The target is the bacterial aminoacrylate peracid reductase RutC.

Target sequence: MPKEYINPPGLSKSGYYTRILSITRPSKLIYIAGQVPSDENGKPVHVGDIRSQFIAVLDALTVQLQAAGATWDDVVFRRAYAVDVPAFVEHCVRDETFPAPWSREHPSPSTLIGVTALANPSFLIELEIAAVIGD

Starting nanobody, numbered sequentially rather than by an antibody scheme: EVQLVESGGGLVQPGGSLTLSCAASGSTISNSFLAWYRQAPGKKRELVAGISRSDITLYMDSVKGRFTISRDNAKNSVYLQMNSLRAEDTAVYYCTALELGTRRKGTKTYWGQGTLVTVSS

Predicted complex (target, then binder):
Amino acid sequence: MPKEYINPPGLSKSGYYTRILSITRPSKLIYIAGQVPSDENGKPVHVGDIRSQFIAVLDALTVQLQAAGATWDDVVFRRAYAVDVPAFVEHCVRDETFPAPWSREHPSPSTLIGVTALANPSFLIELEIAAVIGD
Amino acid sequence: EVQLVESGGGLVQPGGSLTLSCAASGSTISNSFLAWYRQAPGKKRELVAGISRSDITLYMDSVKGRFTISRDNAKNSVYLQMNSLRAEDTAVYYCTALELGTRRKGTKTYWGQGTLVTVSS
């Protein structure tokens, strides 16, 4: 399954995402529902702490990737929904100590969107991903 | 250098129980996704059970209700309680730790050498 990571000349480059990911002959497409920082009963965790909330979101996604037979290296798209985008960027994106599970060399395409609220007012962040597996 | 050492494998009759243990050294497991994989002869390695840093668990369908994964961060260990064992559970079982890195260091997966479980009359 060939993957092509493309940043066209004349457009800016980022260490946080690749502009284009082209995939040839995929075997399995995996869509994982947006994850929020909740416990097994759906209650918010780490209220008021965007860094810990995003770690909890990434843990839930790690579980679901494993359940689907995928890894973080198979992720082909990320979409983040944040109530406070500057805070999310400061604590979760630009912080070099943040335990982001994706490559700096080959990051997937990504969208970051500011929203007024998520499904519970205590959720500061939601992340949705897609993954692709070849044979 | 992280090392994972499995123990507790052996021969057991159908319907029996075993507890697998995995002791880690060289790093703490508190910041890792931990899992048990198994591989039967001539088959692909498959995920049996996993547990996240926040104790979210997952199980393959055929082991749900029979197997329980747990972690003890103080002992730097992960366990697999296997009950109601069947012949199809016969495999080499591997402990794994997915250490989530920082933005300076990448993610790493560590594997144990495996412990054999044989379910036979």

All structures and binding outcomes here are computed predictions, and none comes from an experiment.

How does the nanobody fare when F33Y, S54H, G101V and R103W are made together?

It is predicted to fall far short of the starting design. Before the swaps, binder Phe33 rests against target Thr62, Val63 and Gln66, and Ser54 hydrogen-bonds to target Asp59. In the binder's CDR3 loop, Gly101 grazes target Pro99 and Ala100, while Arg103 reaches target Val93, Glu96, Ala100 and Arg104. The variant cannot be placed reliably, and no single swap can be blamed.

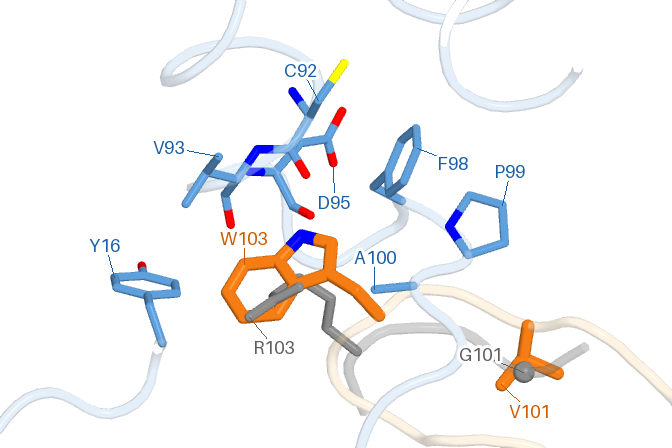
R103W and G101V overlaid on the earlier pose near target Val93, Pro99 and Ala100, with old side chains gray, new ones orange and target residues blue. These views use one predicted model apiece and draw its polar contacts as dashes; a bond that most other predictions lack is treated as absent in the text.

Would I regret ordering S54T?

Probably, since predicted binding gets worse. Threonine retains the hydroxyl that binder Ser54 offers to target Asp59, yet the variant has no convincing pose. Its extra methyl group may fit poorly against the target helix.

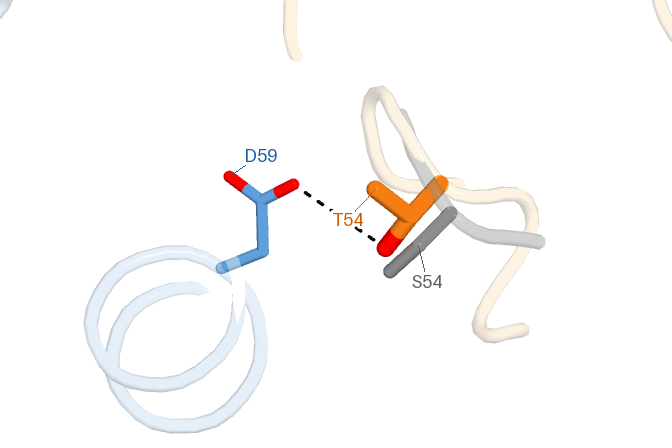
S54T beside target Asp59.

Is binding preserved with I56Q, L58G, L98R and R104H?

No, it is predicted to drop sharply. Binder Ile56 and Leu58 cover target Ala60, Val63, Gln66 and Ala67, whereas binder Leu98 and Arg104 only skim the surface. Removing hydrophobic cover from the helix could be costly, but the swaps come together and leave no dependable pose to inspect.

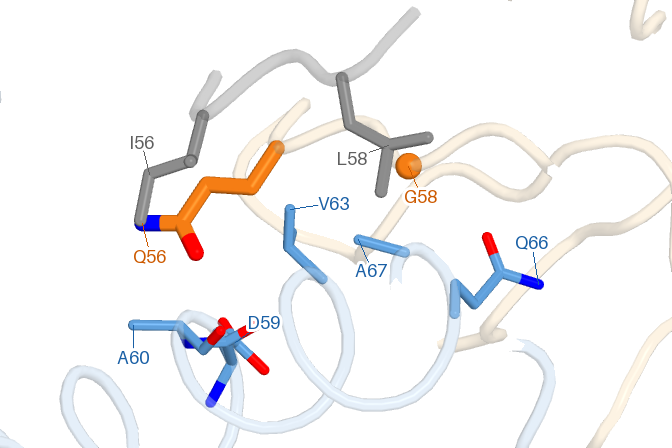
I56Q and L58G near target Ala60, Val63, Gln66 and Ala67.

Is T107Y better, worse or a tie?

Far worse, by prediction. Binder Thr107 just brushes target Pro101, and with tyrosine the nanobody's position becomes uncertain. The large ring may be hard to accommodate there.

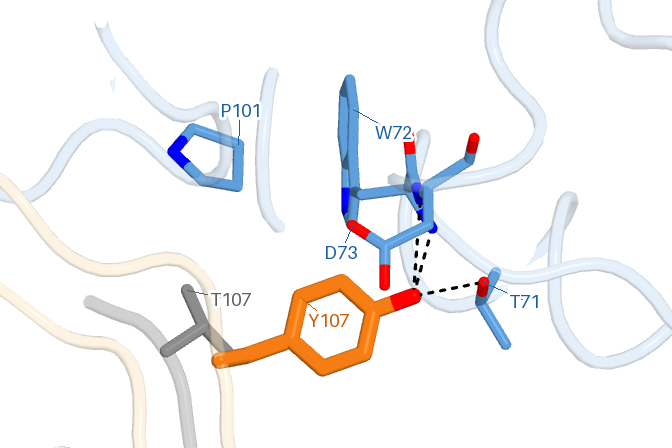
T107Y near target Thr71, Trp72, Asp73 and Pro101.

How does G101N compare with the starting design?

It is expected to outperform it and becomes the current lead. Where glycine only grazes target Pro99 and Ala100, binder Asn101 has a side chain to lay against Pro99, which may explain the gain. It comes despite losses elsewhere: binder Ile56 leaves target Ala60, Leu58 leaves target Val63, and Arg103 loses its hydrogen bond to the target's Val93 backbone.

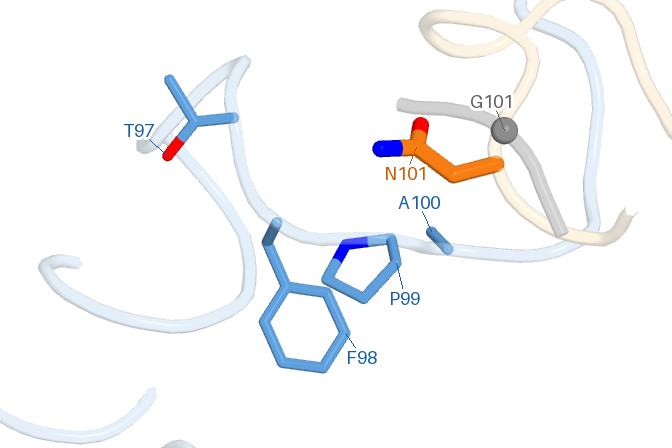
G101N beside target Thr97, Phe98, Pro99 and Ala100.

Would I be sorry to add R103D?

Probably, as modelled binding weakens. In the current lead, binder Arg103 has no lasting target contact, and aspartate makes none either. The effect may be indirect, since binder Thr102 replaces Asn101 against target Pro99.

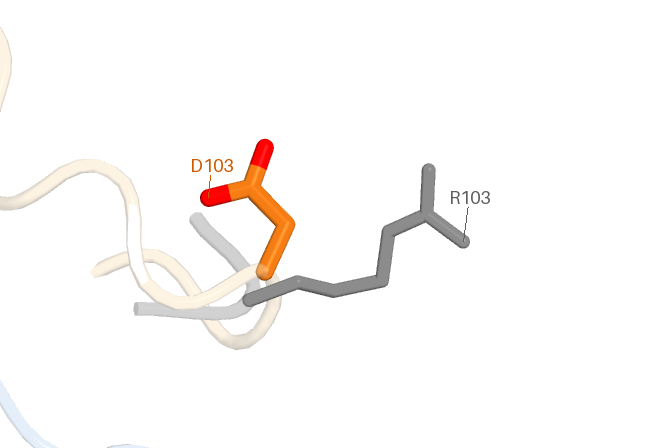
R103D, with no target residue near enough to draw.

Does binding hold up with T107S?

No, it is predicted to decline. Binder Thr107 now sits against target Trp72 and Pro101, while serine only skims them and Asp73. Binder Asn101 also loses its packing against target Pro99. Threonine's methyl group seems to supply useful contact with these rings.

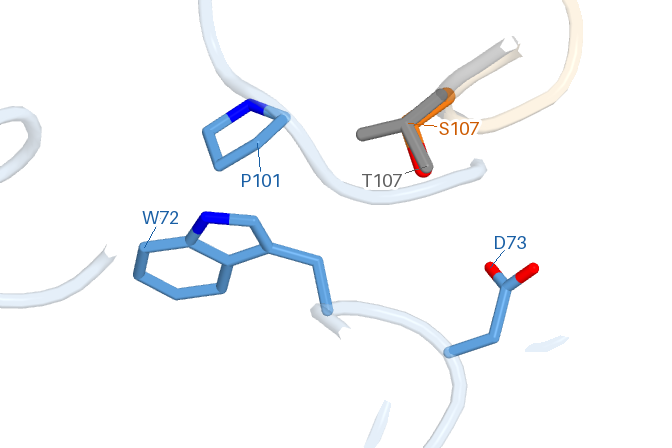
T107S near target Trp72, Asp73 and Pro101.

Does R104I win, lose or draw?

It loses heavily in the prediction. In the current lead, binder Arg104 hydrogen-bonds to the backbone of target Val93 and Asp95, lies against target Ala100 and Arg104, and pairs backbone to backbone with the latter. Isoleucine merely grazes target Ser103 and Glu105. Arginine's reach and hydrogen-bond donors appear to outweigh the nearby positive charge.

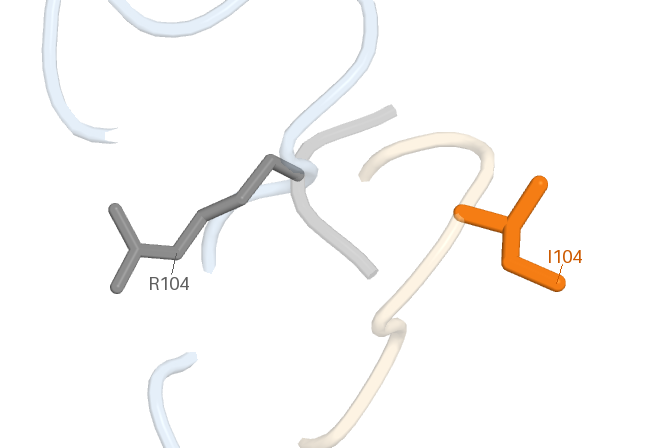
R104I, with the old binder overlaid on the new pose and no target residue close enough to draw.

How does L100G measure up to the current lead?

It is expected to underperform by a wide margin. Binder Leu100 sits loosely among target Asp59, Thr62, Trp72, Ala100 and Pro101, and the glycine variant has no trustworthy placement. Losing the side chain may leave a gap or make CDR3 too flexible.

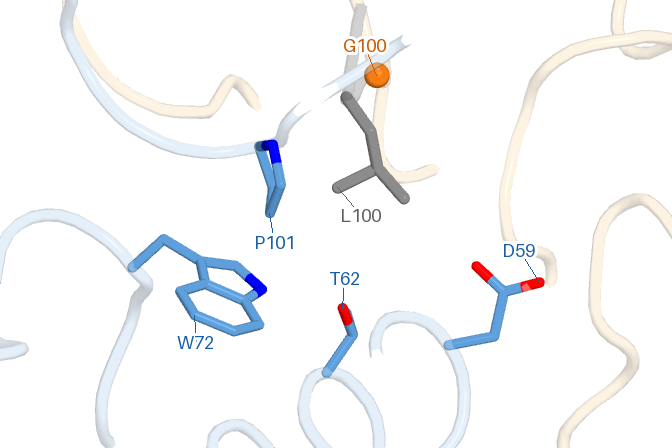
L100G among target Asp59, Thr62, Trp72 and Pro101.

Is L100F a swap I would regret?

No, it improves predicted binding and joins G101N in the current lead. Binder Phe100 presses against target Thr62, Trp72 and Pro101, suggesting that its ring fills a space leucine only partly occupies. Binder Thr102 also meets target Thr97, and binder Arg103 and Arg104 gain hydrogen bonds to the backbone of target Glu96 and Gly15, respectively. In exchange, Asn101 stops packing against target Pro99, and Thr107 against target Trp72.

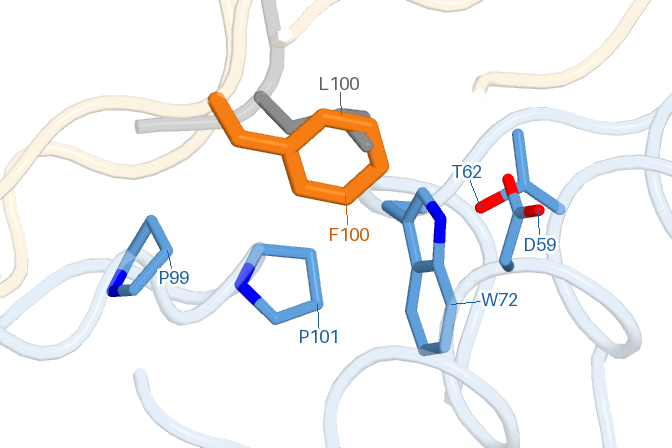
L100F among target Thr62, Trp72, Pro99 and Pro101.

Is binding maintained with T102G?

No, computed binding is reduced. Binder Thr102 rests on target Thr97, whereas glycine makes only glancing contact with target Glu96, Phe98 and Pro99. Lost packing or a looser loop could be responsible.

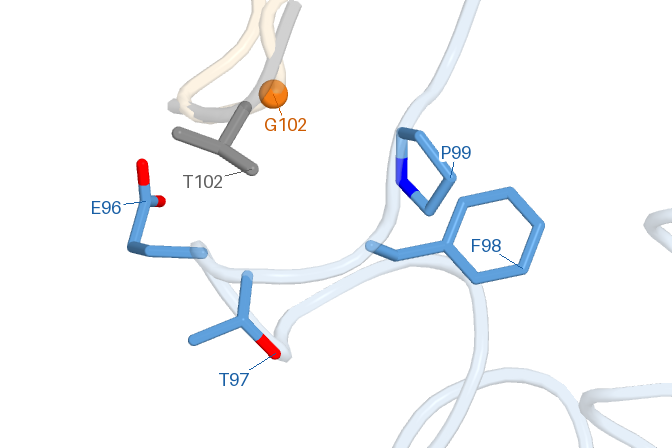
T102G near target Glu96, Thr97, Phe98 and Pro99.

Does T102N come out ahead, behind or level?

Behind, according to the prediction. Asparagine still meets target Thr97, so that contact alone seems insufficient. Binder Arg104 moves its hydrogen bond from target Gly15 to Val93. Together with the previous round, this suggests that threonine's compact, branched shape suits the loop.

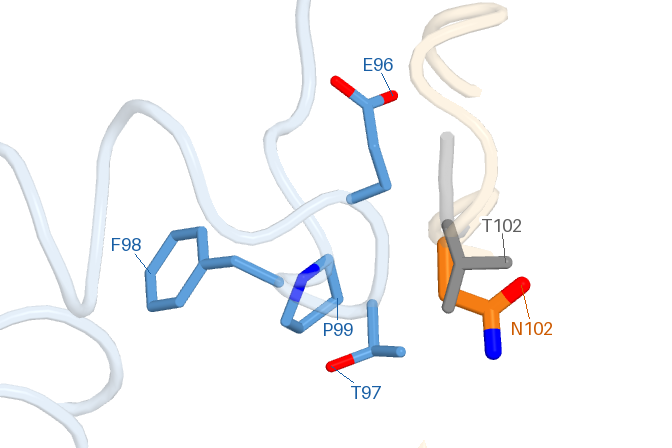
T102N near target Glu96, Thr97, Phe98 and Pro99.

What does S52H do to the current lead?

It makes predicted binding much weaker. Binder Ser52 lies just within reach of target Asp59 and Val63, and the histidine variant cannot be positioned with confidence. A ring may be too bulky so close to the helix.

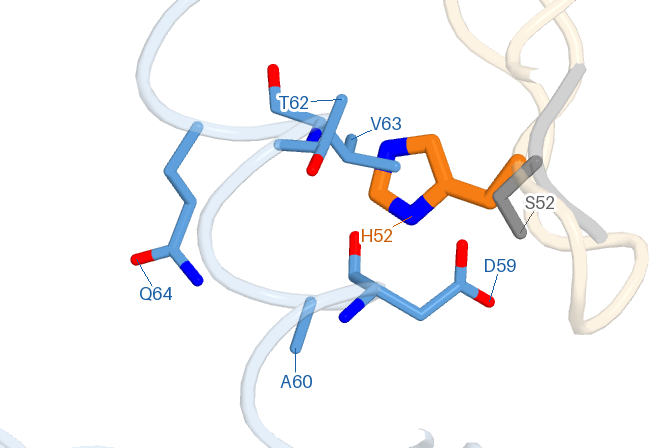
S52H overlaid on the earlier pose near target Asp59, Thr62 and Val63.

Would ordering R104Q disappoint me?

Probably, because binding is expected to suffer. Binder Arg104 hydrogen-bonds to the backbone of target Gly15 and Arg104 and leans on target Tyr16. Glutamine only brushes target Arg104, and binder Arg103 loses its backbone bond to target Glu96. New bonds from binder Lys105 to the target's Glu96 and Phe98 backbone apparently fail to compensate.

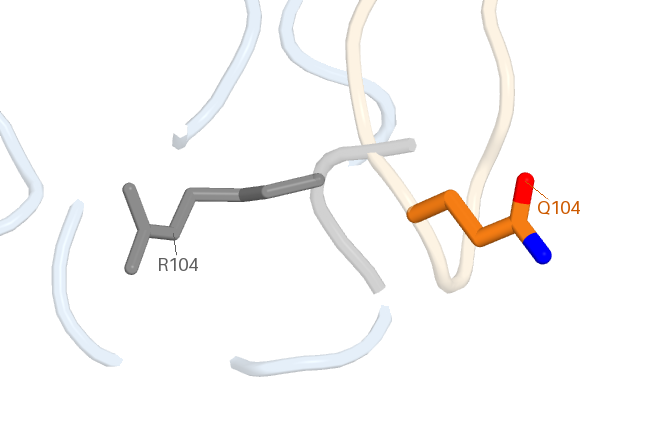
R104Q, with the old binder overlaid on the new pose and no target residue within drawing range.

Is binding preserved when T107Y is made in the current lead?

No, it is again predicted to fall steeply. Binder Thr107 rests on target Pro101, while tyrosine hydrogen-bonds to target Thr71 and Asp73 and lies against Trp72 and Asp73. However, binder Phe100, Thr102 and Arg103 lose their respective contacts with target Thr62, Thr97 and Glu96. The ring seems to gain its contacts by displacing the rest of CDR3.

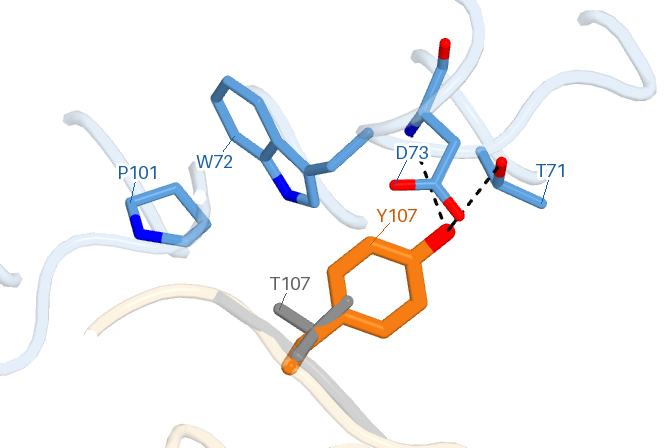
T107Y beside target Thr71, Trp72, Asp73 and Pro101.

Are T102F, R103Q, R104I and G106E together better, worse or a tie?

Far worse as modelled, with no reliable pose. The swaps replace binder residues that engage target Thr97, Glu96, Gly15, Tyr16 and Arg104, plus a glycine that skims target Ala100 through Ser103. R104I is a suspect from its earlier showing, but this round cannot separate the effects.

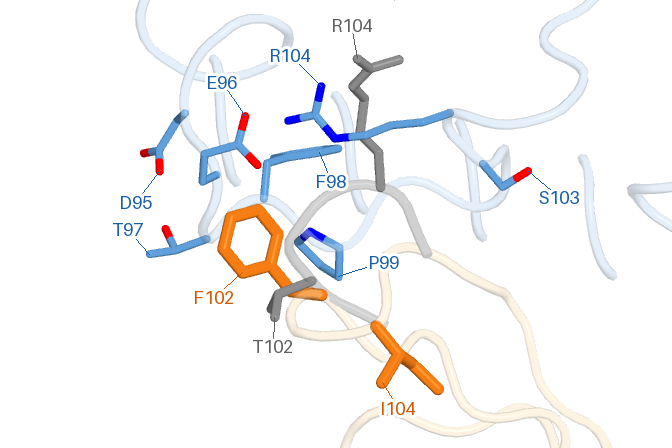
R104I and T102F overlaid on the earlier pose near target Glu96, Thr97 and Arg104.

How do D55G, E99V, N101L and R103D together affect the nanobody?

The variant is predicted to outperform the current lead, and all four swaps are kept. Binder positions 55 and 99 have no stable target contact before or after, and Leu101 grazes target Phe98, Pro99 and Ala100 just as asparagine does. Binder Asp103 keeps the backbone bond to target Glu96 while bringing a like charge near it. These contacts do not explain the gain, and no single swap earns the credit, particularly as R103D alone fares worse in an earlier design.

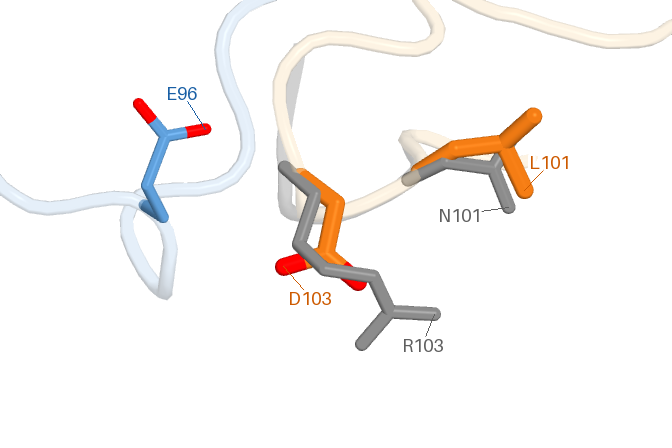
R103D and N101L with target Glu96.

The best design overall therefore carries D55G, E99V, L100F, G101L and R103D relative to the start. It is predicted to bind far better, with a confidently modelled interface.

Final sequence: EVQLVESGGGLVQPGGSLTLSCAASGSTISNSFLAWYRQAPGKKRELVAGISRSGITLYMDSVKGRFTISRDNAKNSVYLQMNSLRAEDTAVYYCTALVFLTDRKGTKTYWGQGTLVTVSS

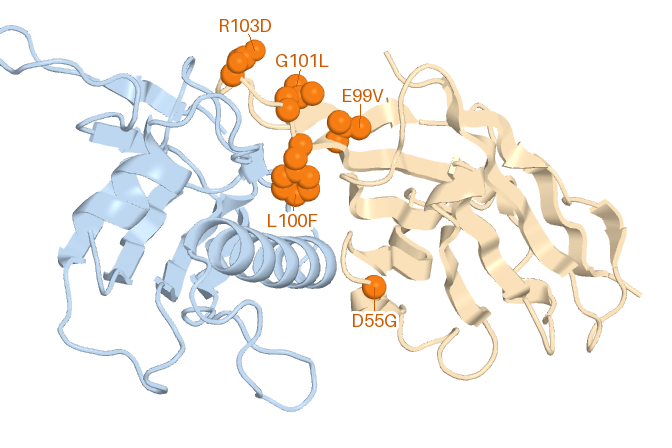
The whole final complex, with the target pale blue, the binder pale orange and side chains that differ from the start as orange spheres.

What does RutC want from a binder?

Along the target helix from Asp59 to Ala67, the predictions favor hydrophobic cover from binder Phe33, Leu47, Ile56 and Leu58, with Tyr37 hydrogen-bonding to target Gln66. Target Asp59 takes a salt bridge from binder Arg53, flanked by small serines at 52 and 54.

Against the target's loops, they favor an aromatic ring at binder position 100, meeting target Pro99 and Pro101 as well as Thr62 on the helix. Threonines at 102 and 107 suit target Thr97 and Pro101, and arginine at 104 reaches target Gly15, Tyr16 and Arg104. Binder position 103 bonds through its backbone, so its side-chain preference is less clear.

The predictions argue against enlarging binder Ser52 or Ser54, putting glycine at 100 or 102, and replacing binder Arg104. They also disfavor asparagine at 102 and serine or tyrosine at 107, where new local contacts seem to count for less than the fit of the whole loop.